# Sequence edits in a minibinder against the thioesterase PaaI

The target is acyl-coenzyme A thioesterase PaaI from Megamonas hypermegale.

Target sequence: MNKTYDDKSVSDYINHFYDDNPFTNHLGVDIISINEGKVSVALKIKHEHTNVYGIAHGGVIMSLCDMAMGAACLSMSKKVVTIDMNINIIKSIAQEDTALVKGCIIHNGKSTIVAECEVFNTAKKLCAKARGTFFVIGPIRQ

Starting binder sequence: GSKENRITVKIGYPDSKTGETELIVLRLDKDAGDDDIAIALTLAELLLEDDPDKEAVEEFKKEVERRVREKLAQ

Structure prediction before any mutation:
Amino acid sequence: MNKTYDDKSVSDYINHFYDDNPFTNHLGVDIISINEGKVSVALKIKHEHTNVYGIAHGGVIMSLCDMAMGAACLSMSKKVVTIDMNINIIKSIAQEDTALVKGCIIHNGKSTIVAECEVFNTAKKLCAKARGTFFVIGPIRQ
Amino acid sequence: GSKENRITVKIGYPDSKTGETELIVLRLDKDAGDDDIAIALTLAELLLEDDPDKEAVEEFKKEVERRVREKLAQ
């Protein structure tokens, strides 16, 4: 039987993602899809996100990957902190393009969660791939 | 965009391949224009690119656009 989020559970996840994460709000990141263990986010690359060459800063791409994987953990009702992340940035993302990041859970452990994500541009090209390990610090609600 | 000036549109897509409903959540500024809507539709299409029922995906994109424009008009 496939699990379906109800509207209240989705609202709680969205509120936690935005209300509890001022850095997410600072960058302007949007949630695009939510399922248990799978969350996608997007960011339109504006001038303030660029490096000295006028393309998305590597740190911005790394932050998007961390946020997408962390949001996937939240979709499992778990608050986490990042332990480790490895990323390969394969293709630059130009200013005024949009980064779409698809994050999913690989391993949902009691104390640690392993997640991965992929970053695409609007031409559907793979721009980065990351994997991270997260430490569970508590539930999203109590 | 300001979080206080944003709309949120939530639409379920029943993915024919998995039998699961994919929840698409779009947030746009209240002053979003046609270019912003086109980007949102592209992102929805990217999320559904693996569904073999391409007619269902196209009908869903039309529904997404309709709901976004309706919400922006409020």

Nothing here is measured in a laboratory: every structure and every effect is a computed prediction.

## The N-terminal loop and the second strand

The first trial makes the edit K3F, which is expected to leave binding about unchanged. The binder's K3 lies in a loop and only grazes target N25, and phenylalanine finds no lasting partner. Although binder R27 gains a hydrogen bond to target N15, the starting design remains the parent sequence, the best so far and the basis for the next edit.

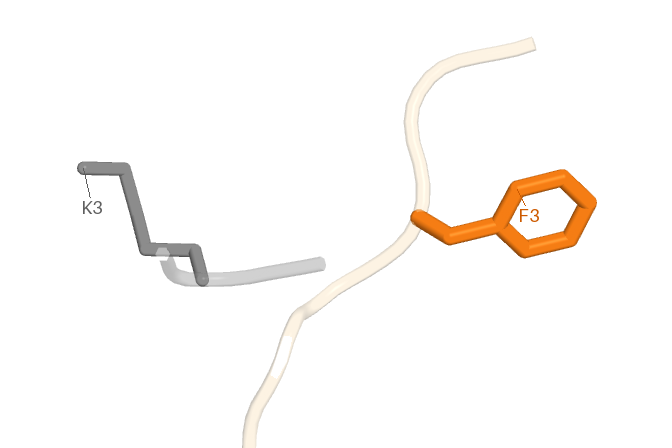
K3F is shown with the old binder laid onto the new pose, the old side chain gray and the new one orange; target residues, blue in close-ups, are too distant to be drawn here. Throughout, dashed lines are the polar contacts of just the one model drawn; the text counts only contacts that most of the models share.

The next change is I24F+V25I, and the predicted verdict is stabilizing for binding. In the binder's second strand, F24 rests against target S33, whereas I24 only brushes target I32 and S33. Binder position 25 keeps its backbone hydrogen bond with target I32 and now also packs against target I34. Larger nonpolar side chains plausibly fill out this strand pairing, though neither edit can be credited alone. Both are carried forward.

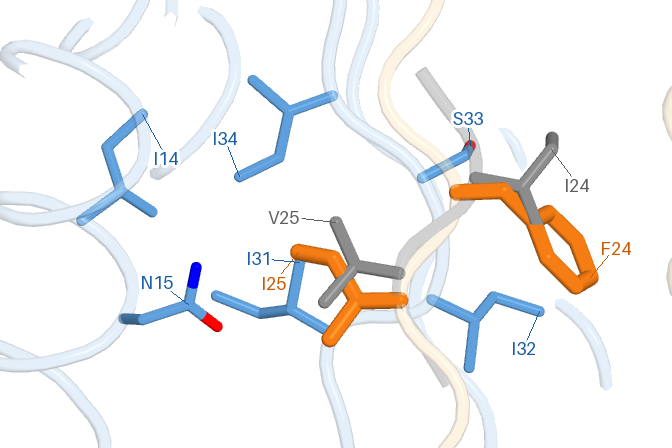
I24F+V25I is shown with target I14, N15 and I31 to I34.

## The first helix and the adjoining strand pairing

All told, the L47F variant is predicted to bind about as well as the parent sequence. Leucine at this helix position lies against target I32, S40, L100 and K102, while phenylalanine meets K38 and S40 in a shifted pose. Binder E22 gains a salt bridge with target K38, perhaps offsetting the loss of backbone bonds from binder L23 and I25 to target I34 and I32. The edit is not kept.

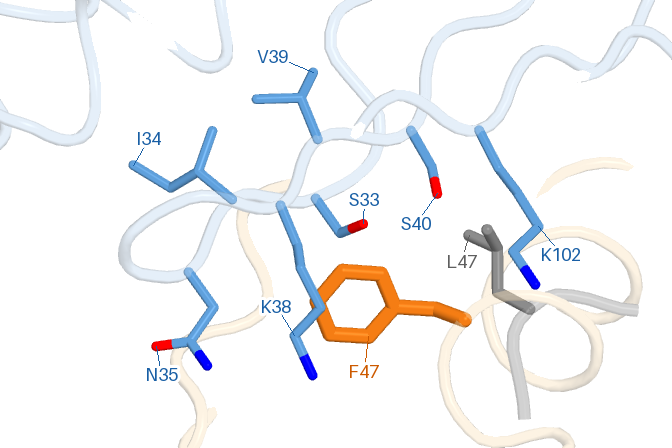
L47F is shown with target S33 to N35, K38 to S40 and K102.

Judged against the parent sequence, the L46I variant's modelled hold on the target is firmer. Both side chains sit against target L100, F120 and K124, but the variant also shows a backbone hydrogen bond to target K102. The starting design makes that bond with leucine, so the gain may instead reflect how the branched shape of isoleucine fits the patch. L46I joins the parent sequence.

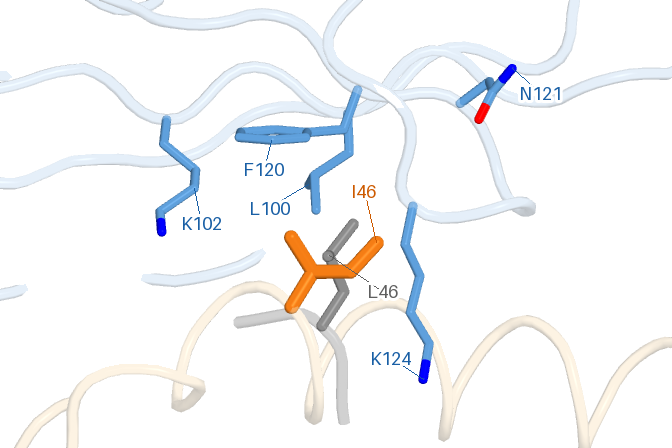
L46I is shown with target L100, K102, F120, N121 and K124.

The expectation for I46R is that it greatly weakens binding. Arginine touches target L100 and T122 but gives up F120, K124 and the bond to K102. The pose moves, and binder R6 loses its salt bridge with target D30. A long, positive side chain probably suits neither the nonpolar patch nor the lysines beside it, and I46 stays.

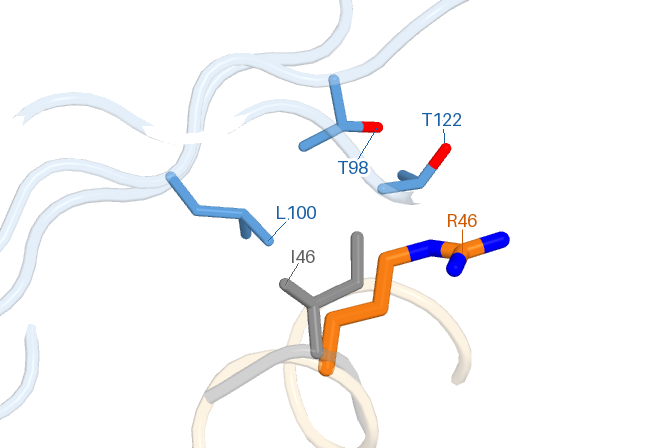
I46R is shown with target T98, L100 and T122, the old binder laid onto the new pose.

For E22Y, the computed verdict is destabilizing for binding. This glutamate in the binder's second strand hydrogen-bonds to target S33 and lies against S33 and N35. Tyrosine retains N35 and bonds to target K38, but leaves S33, while binder L47 parts from target S40. The new bond apparently does not repay these losses, and the edit is dropped.

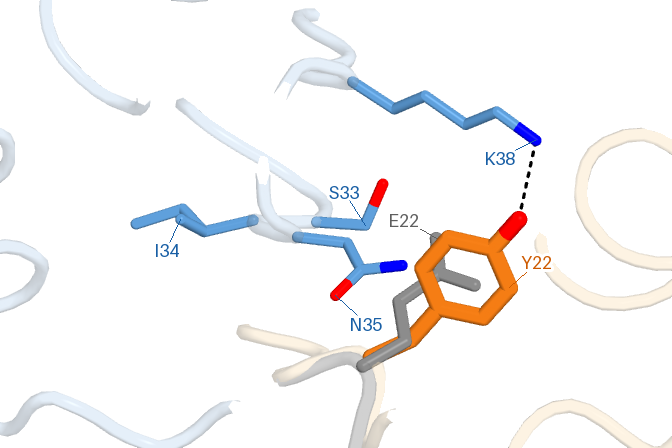
E22Y is shown with target S33, I34, N35 and K38.

Overall, the T42S variant is predicted to bind more weakly. The binder's helical T42 nestles against target T122 and K124, whereas serine makes a hydrogen bond to the T122 backbone instead. Threonine's methyl group seems to be worth more than that bond, even with new bonds between binder T21 and target K3. T42 is retained.

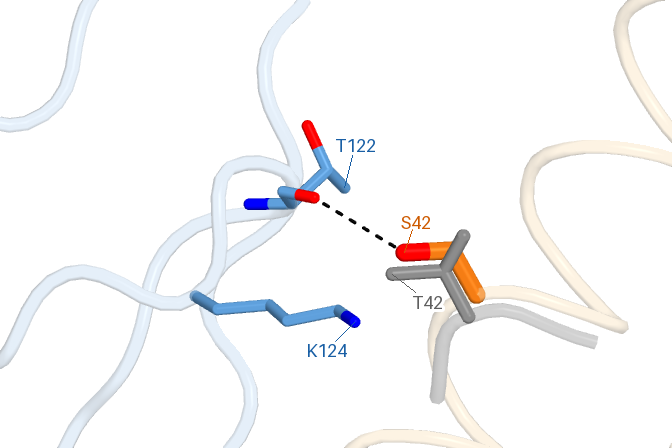
T42S is shown with target T122 and K124.

Relative to the parent sequence, the L47I variant has a firmer predicted hold. Isoleucine preserves the packing against target I32, S40 and L100 and exchanges K102 for S33. Branching nearer the backbone may direct the same nonpolar volume toward the target strand with which the binder pairs. The edit is carried forward.

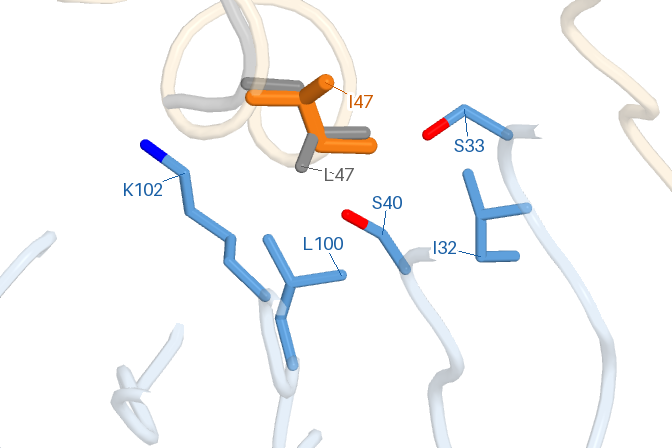
L47I is shown with target I32, S33, S40, L100 and K102.

## The strands and the rim of the interface

D15L is expected to leave binding essentially unchanged. Aspartate in the binder's first strand has no stable target contact, and leucine only skims target N35, presumably burying too little surface to matter. The parent sequence stands.

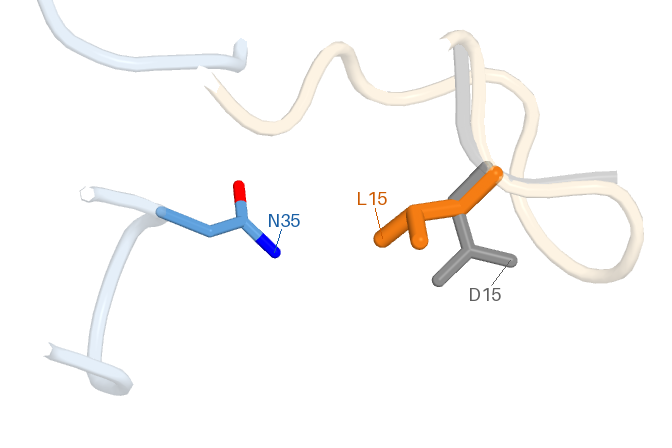
D15L is shown with target N35.

The following change, I39T, is computed to be neutral for binding. Either residue at this helix position makes only glancing contact with target T98 and T122, which may explain why a smaller, more polar side chain is tolerated. It is not adopted.

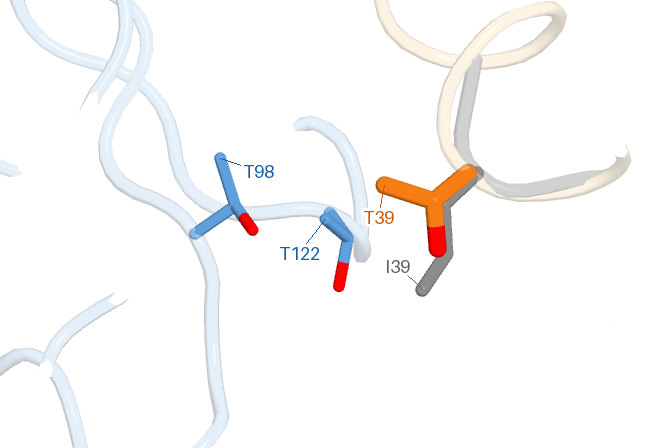
I39T is shown with target T98 and T122.

All told, the D15L+I25F+L26F variant is predicted to bind more strongly. Binder F25 keeps the backbone bond with target I32 and the packing against I34. Binder L15 skims target N35, F26 loses leucine's faint contact with target I32, and binder E20 gains a hydrogen bond to target N35. A ring at position 25 may cover target I34 more fully, but the contacts do not settle the cause, and only D15L has been tried alone. All three edits enter the parent sequence.

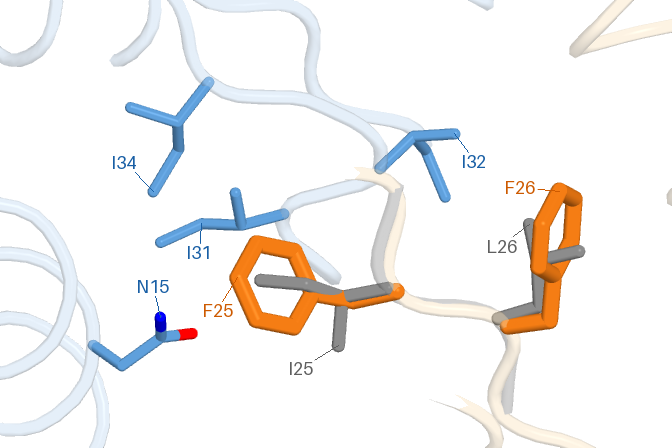
I25F and L26F are shown with target N15, I31, I32 and I34.

Judged against this parent sequence, the E20Q+I39V variant's modelled hold is neither firmer nor looser. Glutamine keeps the bond to target N35 and removes a negative charge near target E36, while valine remains at the fringe of target T98 and T122. Binder L43 also reaches target I32. These seemingly helpful changes bring no clear gain, and neither edit is kept.

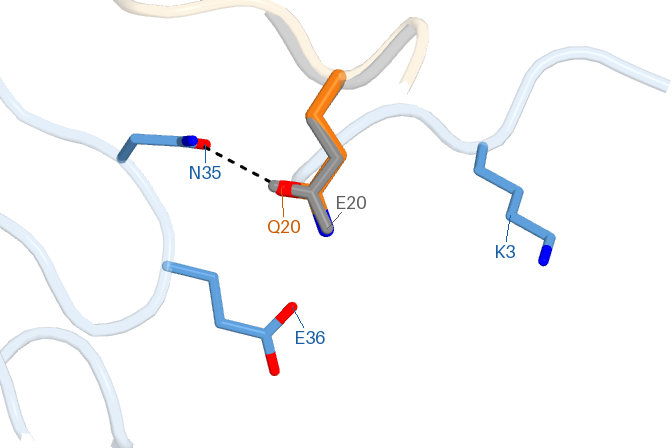
E20Q is shown with target K3, N35 and E36.

The expectation is that L15Y leaves binding much as it is. Tyrosine, like leucine, scarcely reaches target N35, consistent with binder position 15 being peripheral. L15 remains.

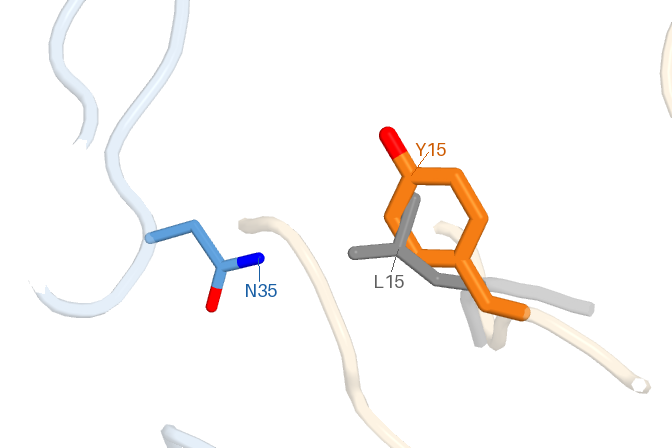
L15Y is shown with target N35.

## Contacts across the helix and both strands

For R6Y+G19R+I47T, the predicted verdict is destabilizing for binding. Tyrosine forfeits the first strand's salt bridge with target D30, and R19 loses glycine's slight contact with target N2 and K3. Threonine only brushes target I32, S33, S40 and L100, where isoleucine packs, and binder E20 and R27 lose hydrogen bonds. The missing charge pair and the reduced nonpolar contact are both plausible causes, which this trial cannot separate. The edits are discarded.

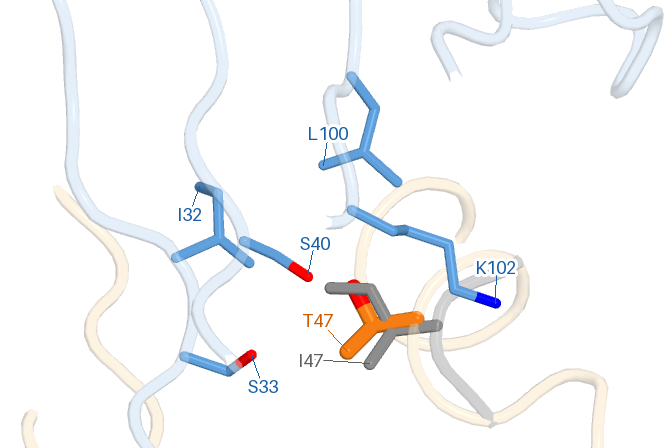
I47T is shown with target I32, S33, S40, L100 and K102.

Taken as a whole, the T18W+I39L+E45Y variant is predicted to bind more weakly. Binder W18, in a loop, and L39 make only marginal contacts. On the helix, Y45 still lies against target K124 but cannot form glutamate's salt bridge with it. That loss may contribute, as may the separation of binder T42 from target T122 and of binder I47 from target S33. The parent sequence is unchanged.

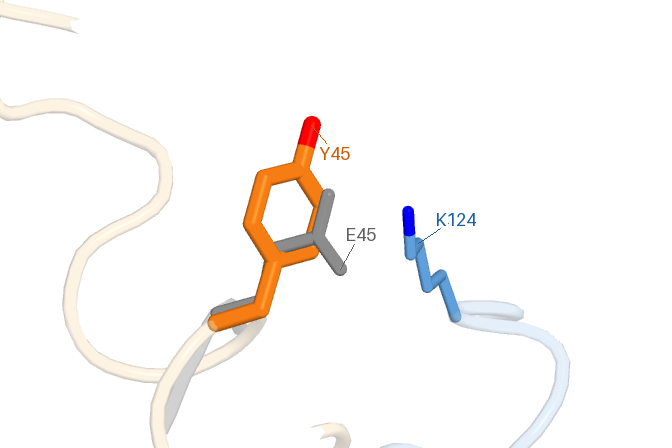
E45Y is shown with target K124.

Compared with the parent sequence, the I39K+L43R variant's computed hold is far looser. Lysine has no steady partner, and arginine keeps target L100 but loses leucine's contact with T98. Binder T42 and I47 again part from target T122 and S33. Positive charge on this largely nonpolar helix face is the likely difficulty. Position 43 is the more closely engaged, but the neutral variants at 39 are all uncharged, so lysine cannot be excused. Neither edit is kept.

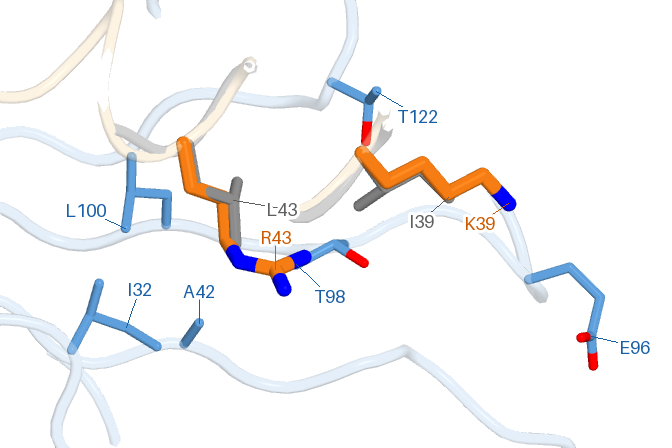
I39K+L43R is shown with target I32, A42, E96, T98, L100 and T122.

T18H+F24N is expected to weaken binding greatly. Binder position 18 has no stable target contact with either residue, while N24 replaces the ring's packing against target S33 with a hydrogen bond. The pose shifts, binder E22 leaves target S33, and binder E20 loses its bond to target N35. New contacts, including a salt bridge from binder R27 to target D19, evidently do not compensate. The ring may help to seat the strand, although F24N is not tested alone. Both edits are rejected.

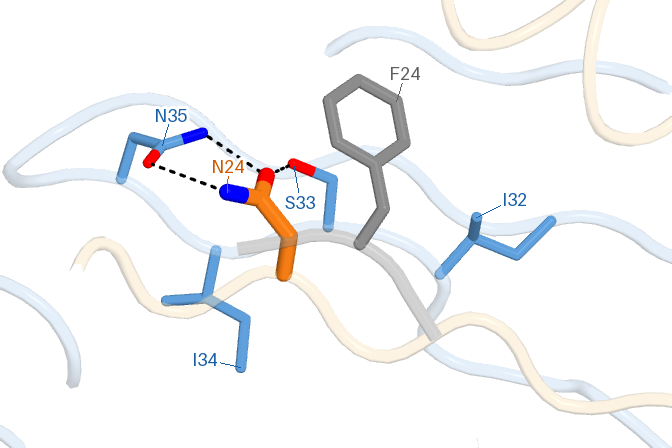
F24N is shown with target I32, S33, I34 and N35.

## The interface as a whole

The best design overall carries D15L+I24F+V25F+L26F+L46I+L47I relative to the start. It is predicted to bind far better than the starting binder, and its interface is modelled with confidence.

Final binder sequence: GSKENRITVKIGYPLSKTGETELFFFRLDKDAGDDDIAIALTLAEIILEDDPDKEAVEEFKKEVERRVREKLAQ

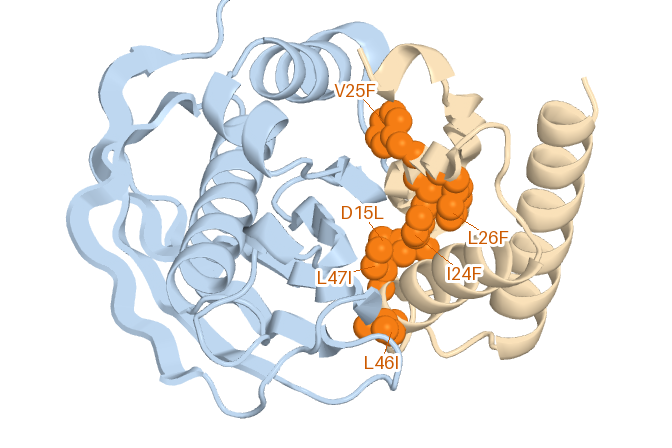
The final complex is shown with the target pale blue, the binder pale orange and the side chains that differ from the start as orange spheres.

The predictions favor a binder that pairs a strand with the target and lays a helix beside it. In the strand, the backbones of binder positions 23 and 25 bond to target I34 and I32, and large nonpolar side chains at 24 and 25 cover target S33 and I34. On the helix, isoleucine is preferred to leucine at both 46 and 47, facing the target patch formed by I32, S40, L100 and F120, with binder L43 and T42 extending the packing to target T98 and T122.

Around this core, the favored designs keep binder E22 against target S33, along with salt bridges from binder R6 to target D30 and from binder E45 to target K124, though those two residues are edited only in combination. Binder positions 3, 15 and 39 tolerate the single edits tried. The predictions argue against arginine at 46, serine at 42 and tyrosine at 22 and, on the less direct evidence of combined edits, against positive charge at 39 and 43 together or small polar side chains at 24 and 47.